Substitution trials on a nanobody against an ATP synthase delta/epsilon domain

The starting design was a 114-residue nanobody, modelled against a mostly beta-strand surface of the ATP synthase F1 complex delta/epsilon subunit N-terminal domain-containing protein from Eubacteriales. All structures and binding outcomes here were computed, and none was measured.

Target sequence: MNRFTLSVLAANHPLYVGECLSLVVPTPQGRYGILAHHSNMLAAVVPGRLEFTLPDGSKRTAVVSKGIIKIESNEVLLLVDAVEASETQETLQ

Starting design: QVQLVESGGGLVQAEGSLRLSCLVSGDIPGLYVLGWYRQAPGKQREFVARIVGSDLTDYADSVRGRFTISKDNSKKTLYLQMGSLQPEDTAVYYCRLFTLDTYWGQGTQVTVSS

Folding the sequences together gives this model.
């Protein structure tokens, strides 16, 4: 099963905790994609749009402020100062 | 820095219940995830449940509906209420605080007899 754990935490409130298929985060080097079993890393997140795909195939997007992403042992932690907006999109067939 | 001390493990009969506690102390960061993991003999450590904030929770499929994670911020204590216990739930249960650093407790043994 190609899943990882995602936790998106913001100072104003947590956005998500659960399983995830893919995550795209804004980084200083551009949009960065994360799939299951990614190597460990710690990196900066810049303000911008993130998006992630849930196990049911639906996608969520959010506009986040600056923060940090940590990947350890197939668990992804995204710590941002704030989440400005979020939405959920169903998988189109 | 952060210290985690589990308690409440023991021997229980199948279909029984048990409540684990994890006392969190030290310099606790502002953003973190608390969770329970378990390791049975000869197996890899596996996720059981996690909680963020007061009510954002996630459970492993094998325990969903039987286990409930909760926390009491005034007591700085994380709980795992385990119901409908089965022999395959036998393991050492670990508390974890996940943030920029990762902190583990020393574990508490849960043994479910058939």
């Amino acid at each position: 099963m190609n899943r990882f754990t995602l936790s998106v935490l913001a100072a104003n409130h947590p956005l998500y905790v659960g399983e995830c298929l893919s995550l795209v985060v804004p980084t200083p080097q551009g949009r960065y994609g994360i799939l299951a079993h990614h190597s460990n890393m710690l990196a900066a997140v810049v303000p911008g749009r993130l998006e992630f795909t849930l196990p049911d195939g639906s996608k969520r997007t959010a506009v986040v402020s600056k923060g940090i992403i940590k990947i350890e042992s197939n668990e992804v932690l995204l710590l941002v100062d704030a989440v400005e907006a979020s939405e959920t999109q169903e998988t189109l067939q | 820095q952060v210290q985690l001390v589990e308690s409440g493990g023991g021997l229980v009969q199948a279909e029984g219940s048990l409540r684990l506690s994890c006392l969190v102390s030290g310099d606790i960061p502002g953003l973190y995830v608390l969770g329970w993991y378990r390791q049975a003999p000869g197996k890899q450590r596996e996720f059981v449940a996690r909680i963020v904030g007061s009510d954002l929770t996630d459970y492993a499929d094998s325990v969903r509906g039987r286990f409930t994670i909760s926390k009491d911020n005034s007591k700085k204590t994380l709980y795992l209420q385990m119901g409908s216990l089965q022999p395959e739930d036998t393991a050492v249960y670990y508390c974890r605080l996940f943030t920029l650093d990762t902190y583990w407790g020393q574990g508490t043994q849960v043994t479910v007899s058939s």

Numbering runs sequentially along each chain, with no antibody scheme applied. The binder's CDR1 and CDR2 covered a nonpolar patch that included target Leu9, Pro14 and Val17. CDR3 lay across target Ile68, Lys70, Glu72, Leu77 and Leu79, while binder Tyr37, Arg50 and Arg96 converged on target Glu75. Each trial was built on the best design so far, called the baseline, and compared with it.

Trial 1. L56A shortened a CDR2 leucine that rested against target Pro14. The variant's engagement with the target likely faded. Ala56 still reached Pro14, and binder Leu31 shifted from target Ala10 to Ala11. A lone methyl group probably covered the proline ring less fully than leucine had.

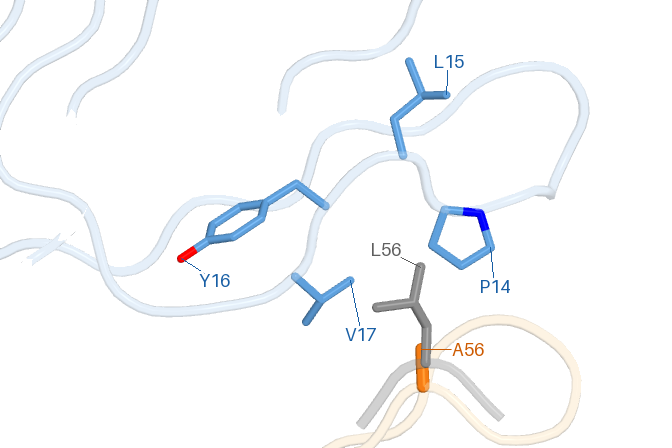
L56A beside target Pro14, Leu15, Tyr16 and Val17, with the old side chain gray, the new one orange and target residues blue. Here and below, any dashes link polar atoms that lie close in one sampled model; the text follows the consensus of the predictions, so the two can differ.

Trial 2. Y32M replaced a CDR1 tyrosine that only grazed target Leu9. By the model's reckoning, the variant was a far weaker binder than the baseline. It could not be placed reliably on the target. So faint a contact did not explain the loss, though the ring may have helped shape the binder's own loop.

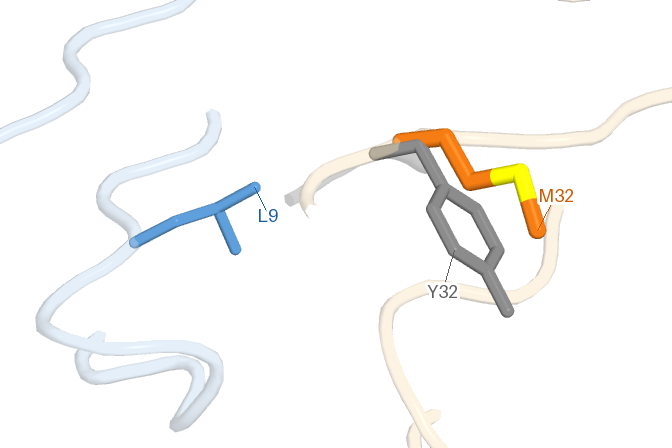
Y32M beside target Leu9.

Trial 3. D101E lengthened an acidic CDR3 side chain that lay just within reach of target Lys70. This variant was predicted to bind about as tightly as the baseline and was not kept. Glu101 remained at the fringe of Lys70, so the extra methylene apparently brought no useful charge pairing.

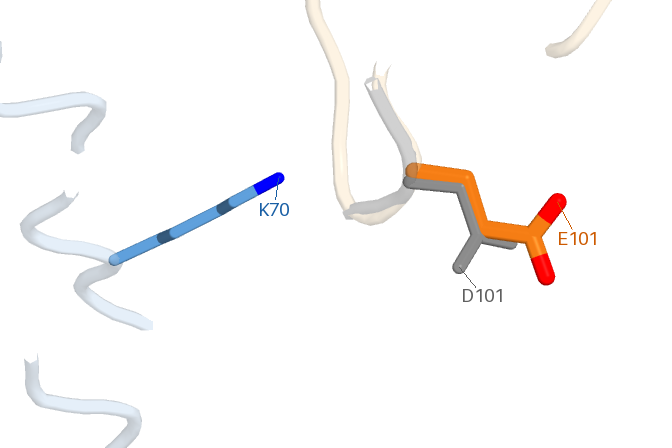
D101E beside target Lys70.

Trial 4. R96L put leucine in place of the CDR3 arginine that formed a salt bridge with target Glu75. Engagement with the target likely fell sharply. The prediction settled on no dependable arrangement. Leucine can offer a carboxylate neither charge nor hydrogen bonds, which suggested that Glu75 needed a polar partner here.

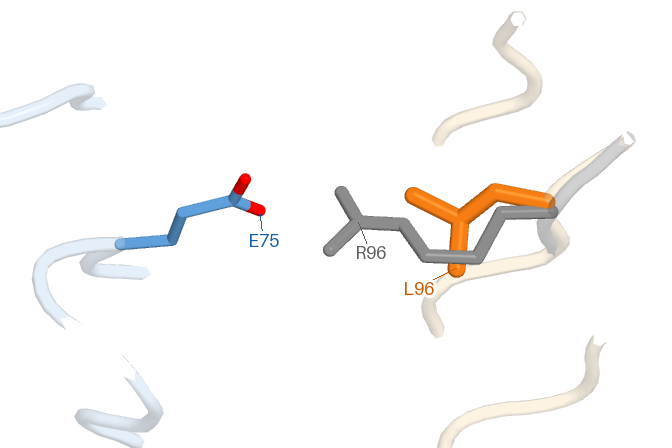
R96L beside target Glu75, with the variant laid onto the earlier design's pose.

Trial 5. V33I enlarged a CDR1 valine that touched target Leu9, and R50E reversed the charge of a CDR2 arginine. Arg50 had hydrogen-bonded to target Thr5, lain against Val17 and formed a salt bridge with Glu75. The model rated the variant a much weaker binder than the baseline. Its position on the target was uncertain. Repulsion between the new glutamate and Glu75 was a plausible cause, but the two substitutions were not separated.

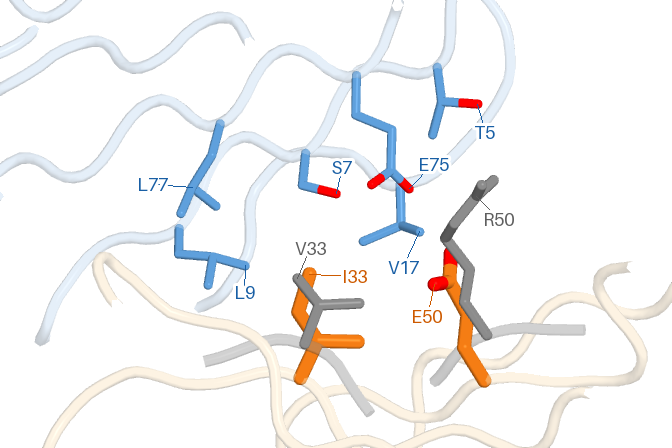
R50E and V33I beside target Thr5, Ser7, Leu9, Val17, Glu75 and Leu77.

Trial 6. L31I, Y32L and V52I were made together. Binder Leu31 had nestled against target Leu9, Ala10 and Leu79, Tyr32 had brushed Leu9, and Val52 had met Leu9, Pro14 and Val17. Predicted binding was far less tight than the baseline's. No trustworthy complex emerged. All three replacements were hydrophobic, so shape may have mattered more than nonpolar character, though this trial could not single out a position.

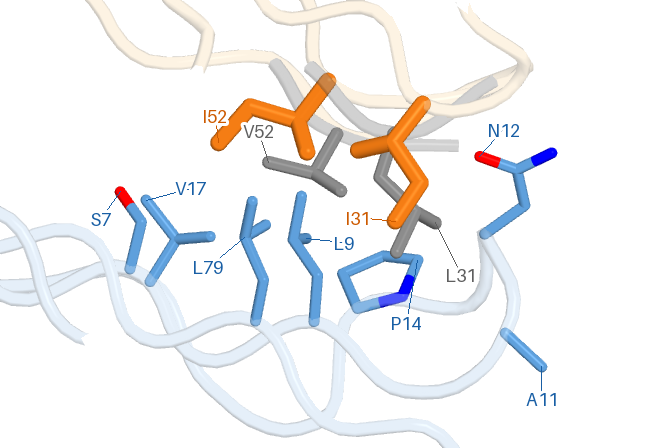
L31I and V52I beside target Ser7, Leu9, Ala11, Asn12, Pro14, Val17 and Leu79.

Trial 7. R50L removed the arginine that linked target Thr5, Val17 and Glu75, while T102N replaced a CDR3 threonine hydrogen-bonded to target Lys70 and Glu72. The variant's hold on the target likely weakened greatly. The model could not dock it with confidence. Leucine could not reproduce the arginine's polar bonds, and asparagine may have presented its bonding groups differently from threonine. Either could have contributed.

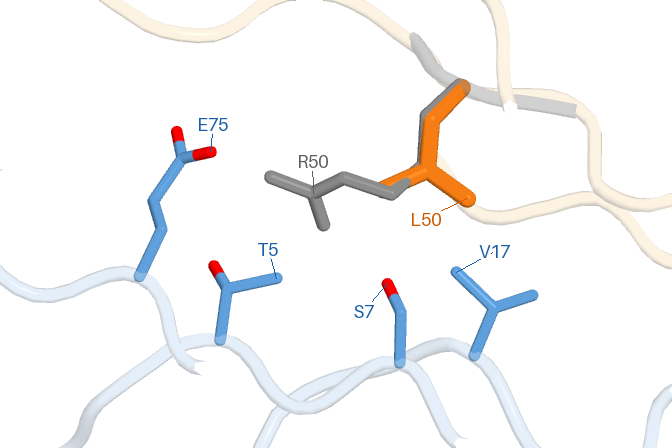
R50L beside target Thr5, Ser7, Val17 and Glu75, with the variant laid onto the earlier design's pose.

Trial 8. L31I alone swapped in an isomer of the leucine seated among target Leu9, Ala10 and Leu79. By the model's reckoning, this was a far weaker binder than the baseline. No reliable binding position was found. Isoleucine branches closer to the backbone and may have fitted the site or the loop poorly. This substitution could by itself have accounted for the result of trial 6.

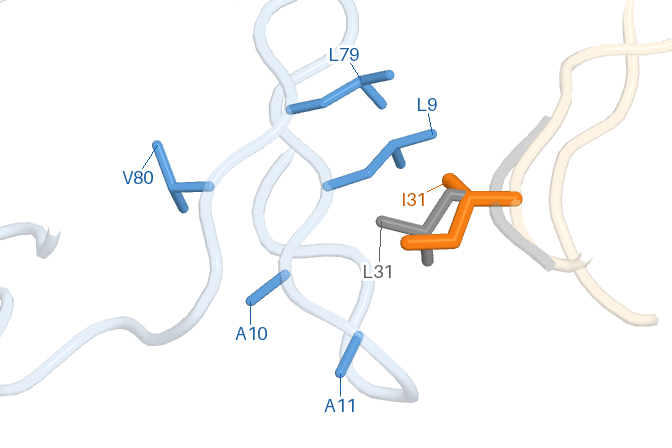
L31I beside target Leu9, Ala10, Ala11, Leu79 and Val80.

Trial 9. G53S added a side chain at a CDR2 position with no steady target contact, and T99S trimmed a CDR3 threonine whose backbone hydrogen-bonded to target Lys70. The variant was predicted to bind more tightly and became the baseline. Ser99 kept the backbone bond, Ser53 skimmed target Leu9, and binder Ser54 now met Pro14, although binder Val33 lost its contact with Leu9. CDR2 may have settled more favorably, but neither substitution could be credited alone.

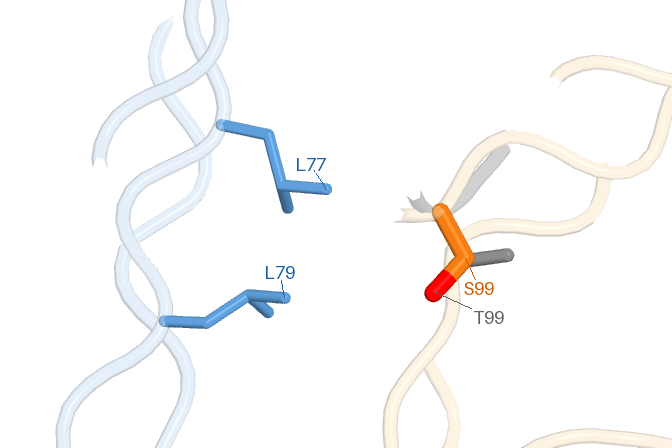
T99S beside target Leu77 and Leu79.

Trial 10. R50W set a bulky indole in place of the arginine contacting target Thr5, Val17 and Glu75. Engagement likely dropped steeply. The modelled complex was too uncertain to show contacts. With no accompanying substitution, the loss belonged to position 50, where tryptophan probably lacked both the charge and the slender shape needed to serve Thr5 and Glu75 together.

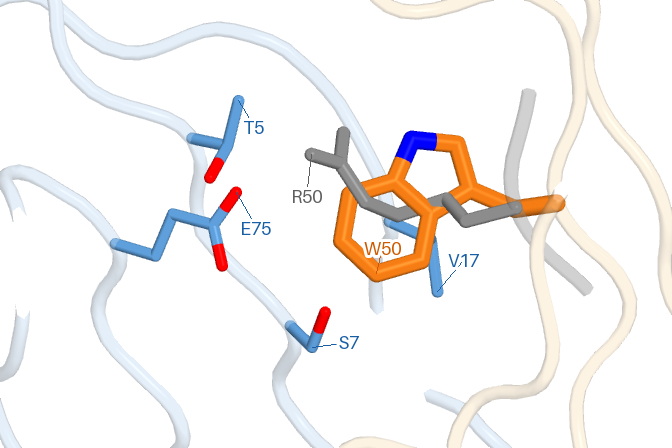
R50W beside target Thr5, Ser7, Val17 and Glu75.

Trial 11. F98W enlarged the CDR3 ring that lay over target Lys70, Glu72, Glu75 and Leu77. The model judged the variant a weaker binder than the baseline. Trp98 hydrogen-bonded to Glu72 and reached target Val76, but binder Leu56 came away from Pro14. The larger ring may have nudged the whole binder, costing more than the new bond supplied.

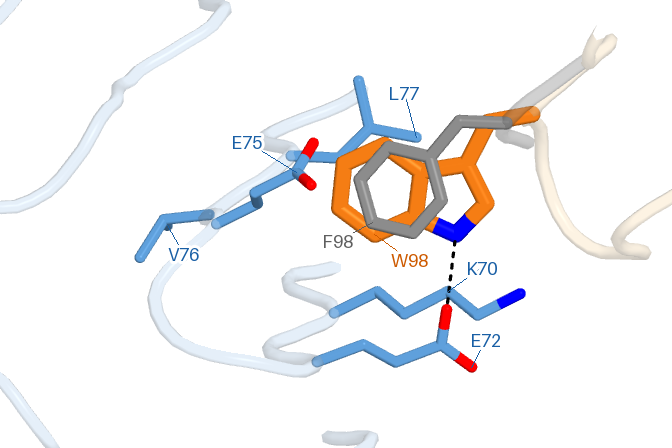
F98W beside target Lys70, Glu72, Glu75, Val76 and Leu77.

Trial 12. S53G restored glycine where serine had skimmed target Leu9, and S54D put an acid in place of the serine against target Pro14. The variant was expected to bind less tightly than the baseline. Neither new residue held a steady target contact, though binder Val52 picked up Pro14. A more flexible loop, or a charge ill suited to the nonpolar proline, could have explained the decline.

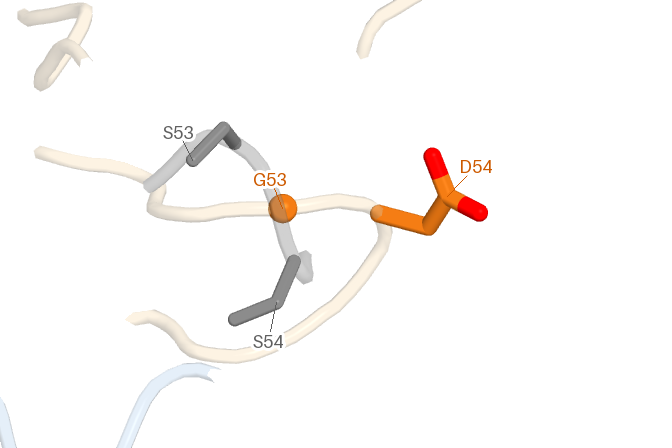
S54D and S53G, with the old binder laid onto the new pose and no target residue close enough to be drawn.

Trial 13. R50K kept a positive charge at the position serving target Thr5, Val17 and Glu75, while T102Q replaced the threonine bonded to target Lys70 and Glu72. Engagement with the target likely faded severely. The binder again had no dependable placement. Lysine lacks arginine's broad hydrogen-bonding head, which may have mattered, but Gln102 could equally have been responsible.

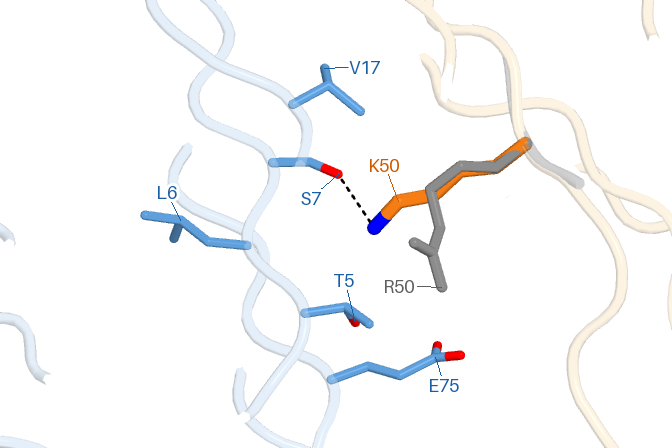
R50K beside target Thr5, Leu6, Ser7, Val17 and Glu75.

Trial 14. V52T exchanged a methyl for a hydroxyl on the CDR2 valine touching target Leu9 and Val17. By the model's reckoning, the variant was a stronger binder, and it became the baseline. Thr52 kept both contacts, and binder Asp58 settled against Val17. Threonine's similar shape probably preserved the fit, but no new hydrogen bond to the target appeared, and the contacts only partly explained the gain.

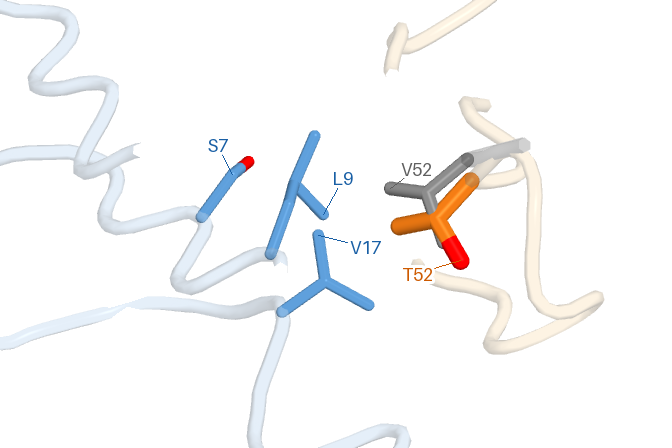
V52T beside target Ser7, Leu9 and Val17.

Trial 15. T52S removed the remaining methyl from the residue against target Leu9 and Val17. Predicted binding was about as tight as the baseline's, and Thr52 was retained. Ser52 only brushed those two residues. Close packing here thus seemed dispensable, and the hydroxyl shared by serine and threonine may have been the useful feature.

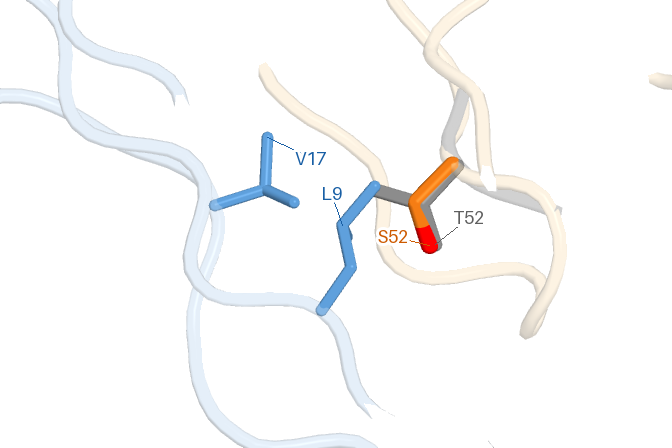
T52S beside target Leu9 and Val17.

Trial 16. D58N neutralized the CDR2 aspartate resting on target Val17, which in the starting design had also lain near the like charge of target Glu19. Engagement likely remained steady, and the baseline stood. Asn58 kept the Val17 contact. With the shape nearly unchanged, the charge appeared to matter little.

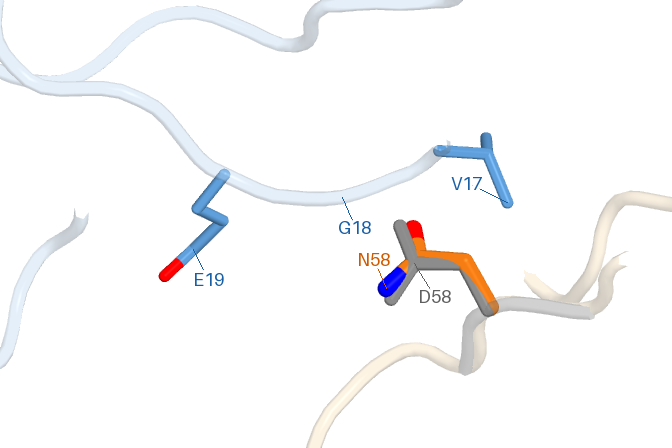
D58N beside target Val17, Gly18 and Glu19.

Trial 17. G30S, T57F and R96K were combined. Binder Gly30 had no steady target contact, Thr57 had grazed target Val17, and Arg96 had formed a salt bridge with Glu75. The variant was predicted to bind more tightly and became the baseline. Ser30 made no lasting contact, Phe57 still only grazed Val17, and Lys96 preserved the salt bridge. Binder Tyr37 now leaned against Glu75 as well as hydrogen-bonding to it. A closer fit around that glutamate may have helped, but no single substitution was isolated.

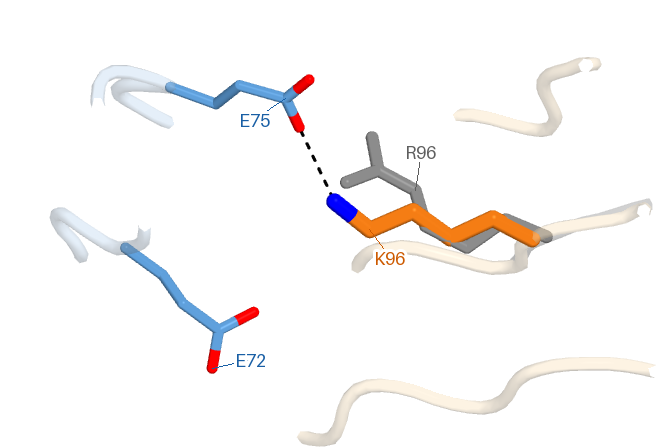
R96K beside target Glu72 and Glu75.

The best design overall came from trial 17 and carried G30S, V52T, G53S, T57F, R96K and T99S. Its modelled interface was confident, and its predicted binding was far better than the starting design's.

Final design: QVQLVESGGGLVQAEGSLRLSCLVSGDIPSLYVLGWYRQAPGKQREFVARITSSDLFDYADSVRGRFTISKDNSKKTLYLQMGSLQPEDTAVYYCKLFSLDTYWGQGTQVTVSS

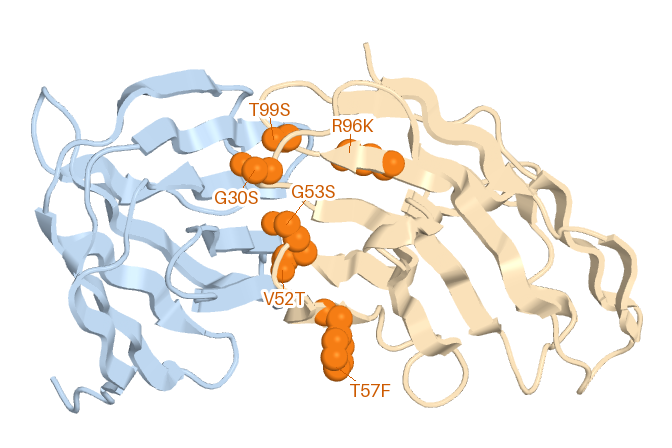
The whole final complex, with the target pale blue, the binder pale orange and side chains that differ from the start shown as orange spheres.

The predictions favored surrounding target Glu75 with binder Tyr37, Arg50 and a positive residue at position 96, either arginine or lysine. Arg50 also reached target Thr5 and Val17, and every variant lacking it fared far worse, although only tryptophan was tried alone. In CDR3, the favored arrangement had Phe98 over target Leu77 and the neighboring charged residues, Leu100 against Ile68 and Leu79, and backbone bonds from positions 99 and 100 to Lys70. Thr102 bonded to target Lys70 and Glu72, but was changed only alongside Arg50, so its importance stayed unresolved.

On the target's nonpolar patch, the predictions favored binder Leu31 against Leu9, Ala10 and Leu79, and Leu56 against Pro14. They also preferred a small hydroxyl side chain at binder position 52 and the serine pair at 53 and 54. Positions 58 and 101 tolerated conservative changes. The predictions argued against removing the positive charges facing Glu75, using isoleucine at 31, shrinking Leu56, enlarging Phe98, or replacing Tyr32 despite its faint contact with the target.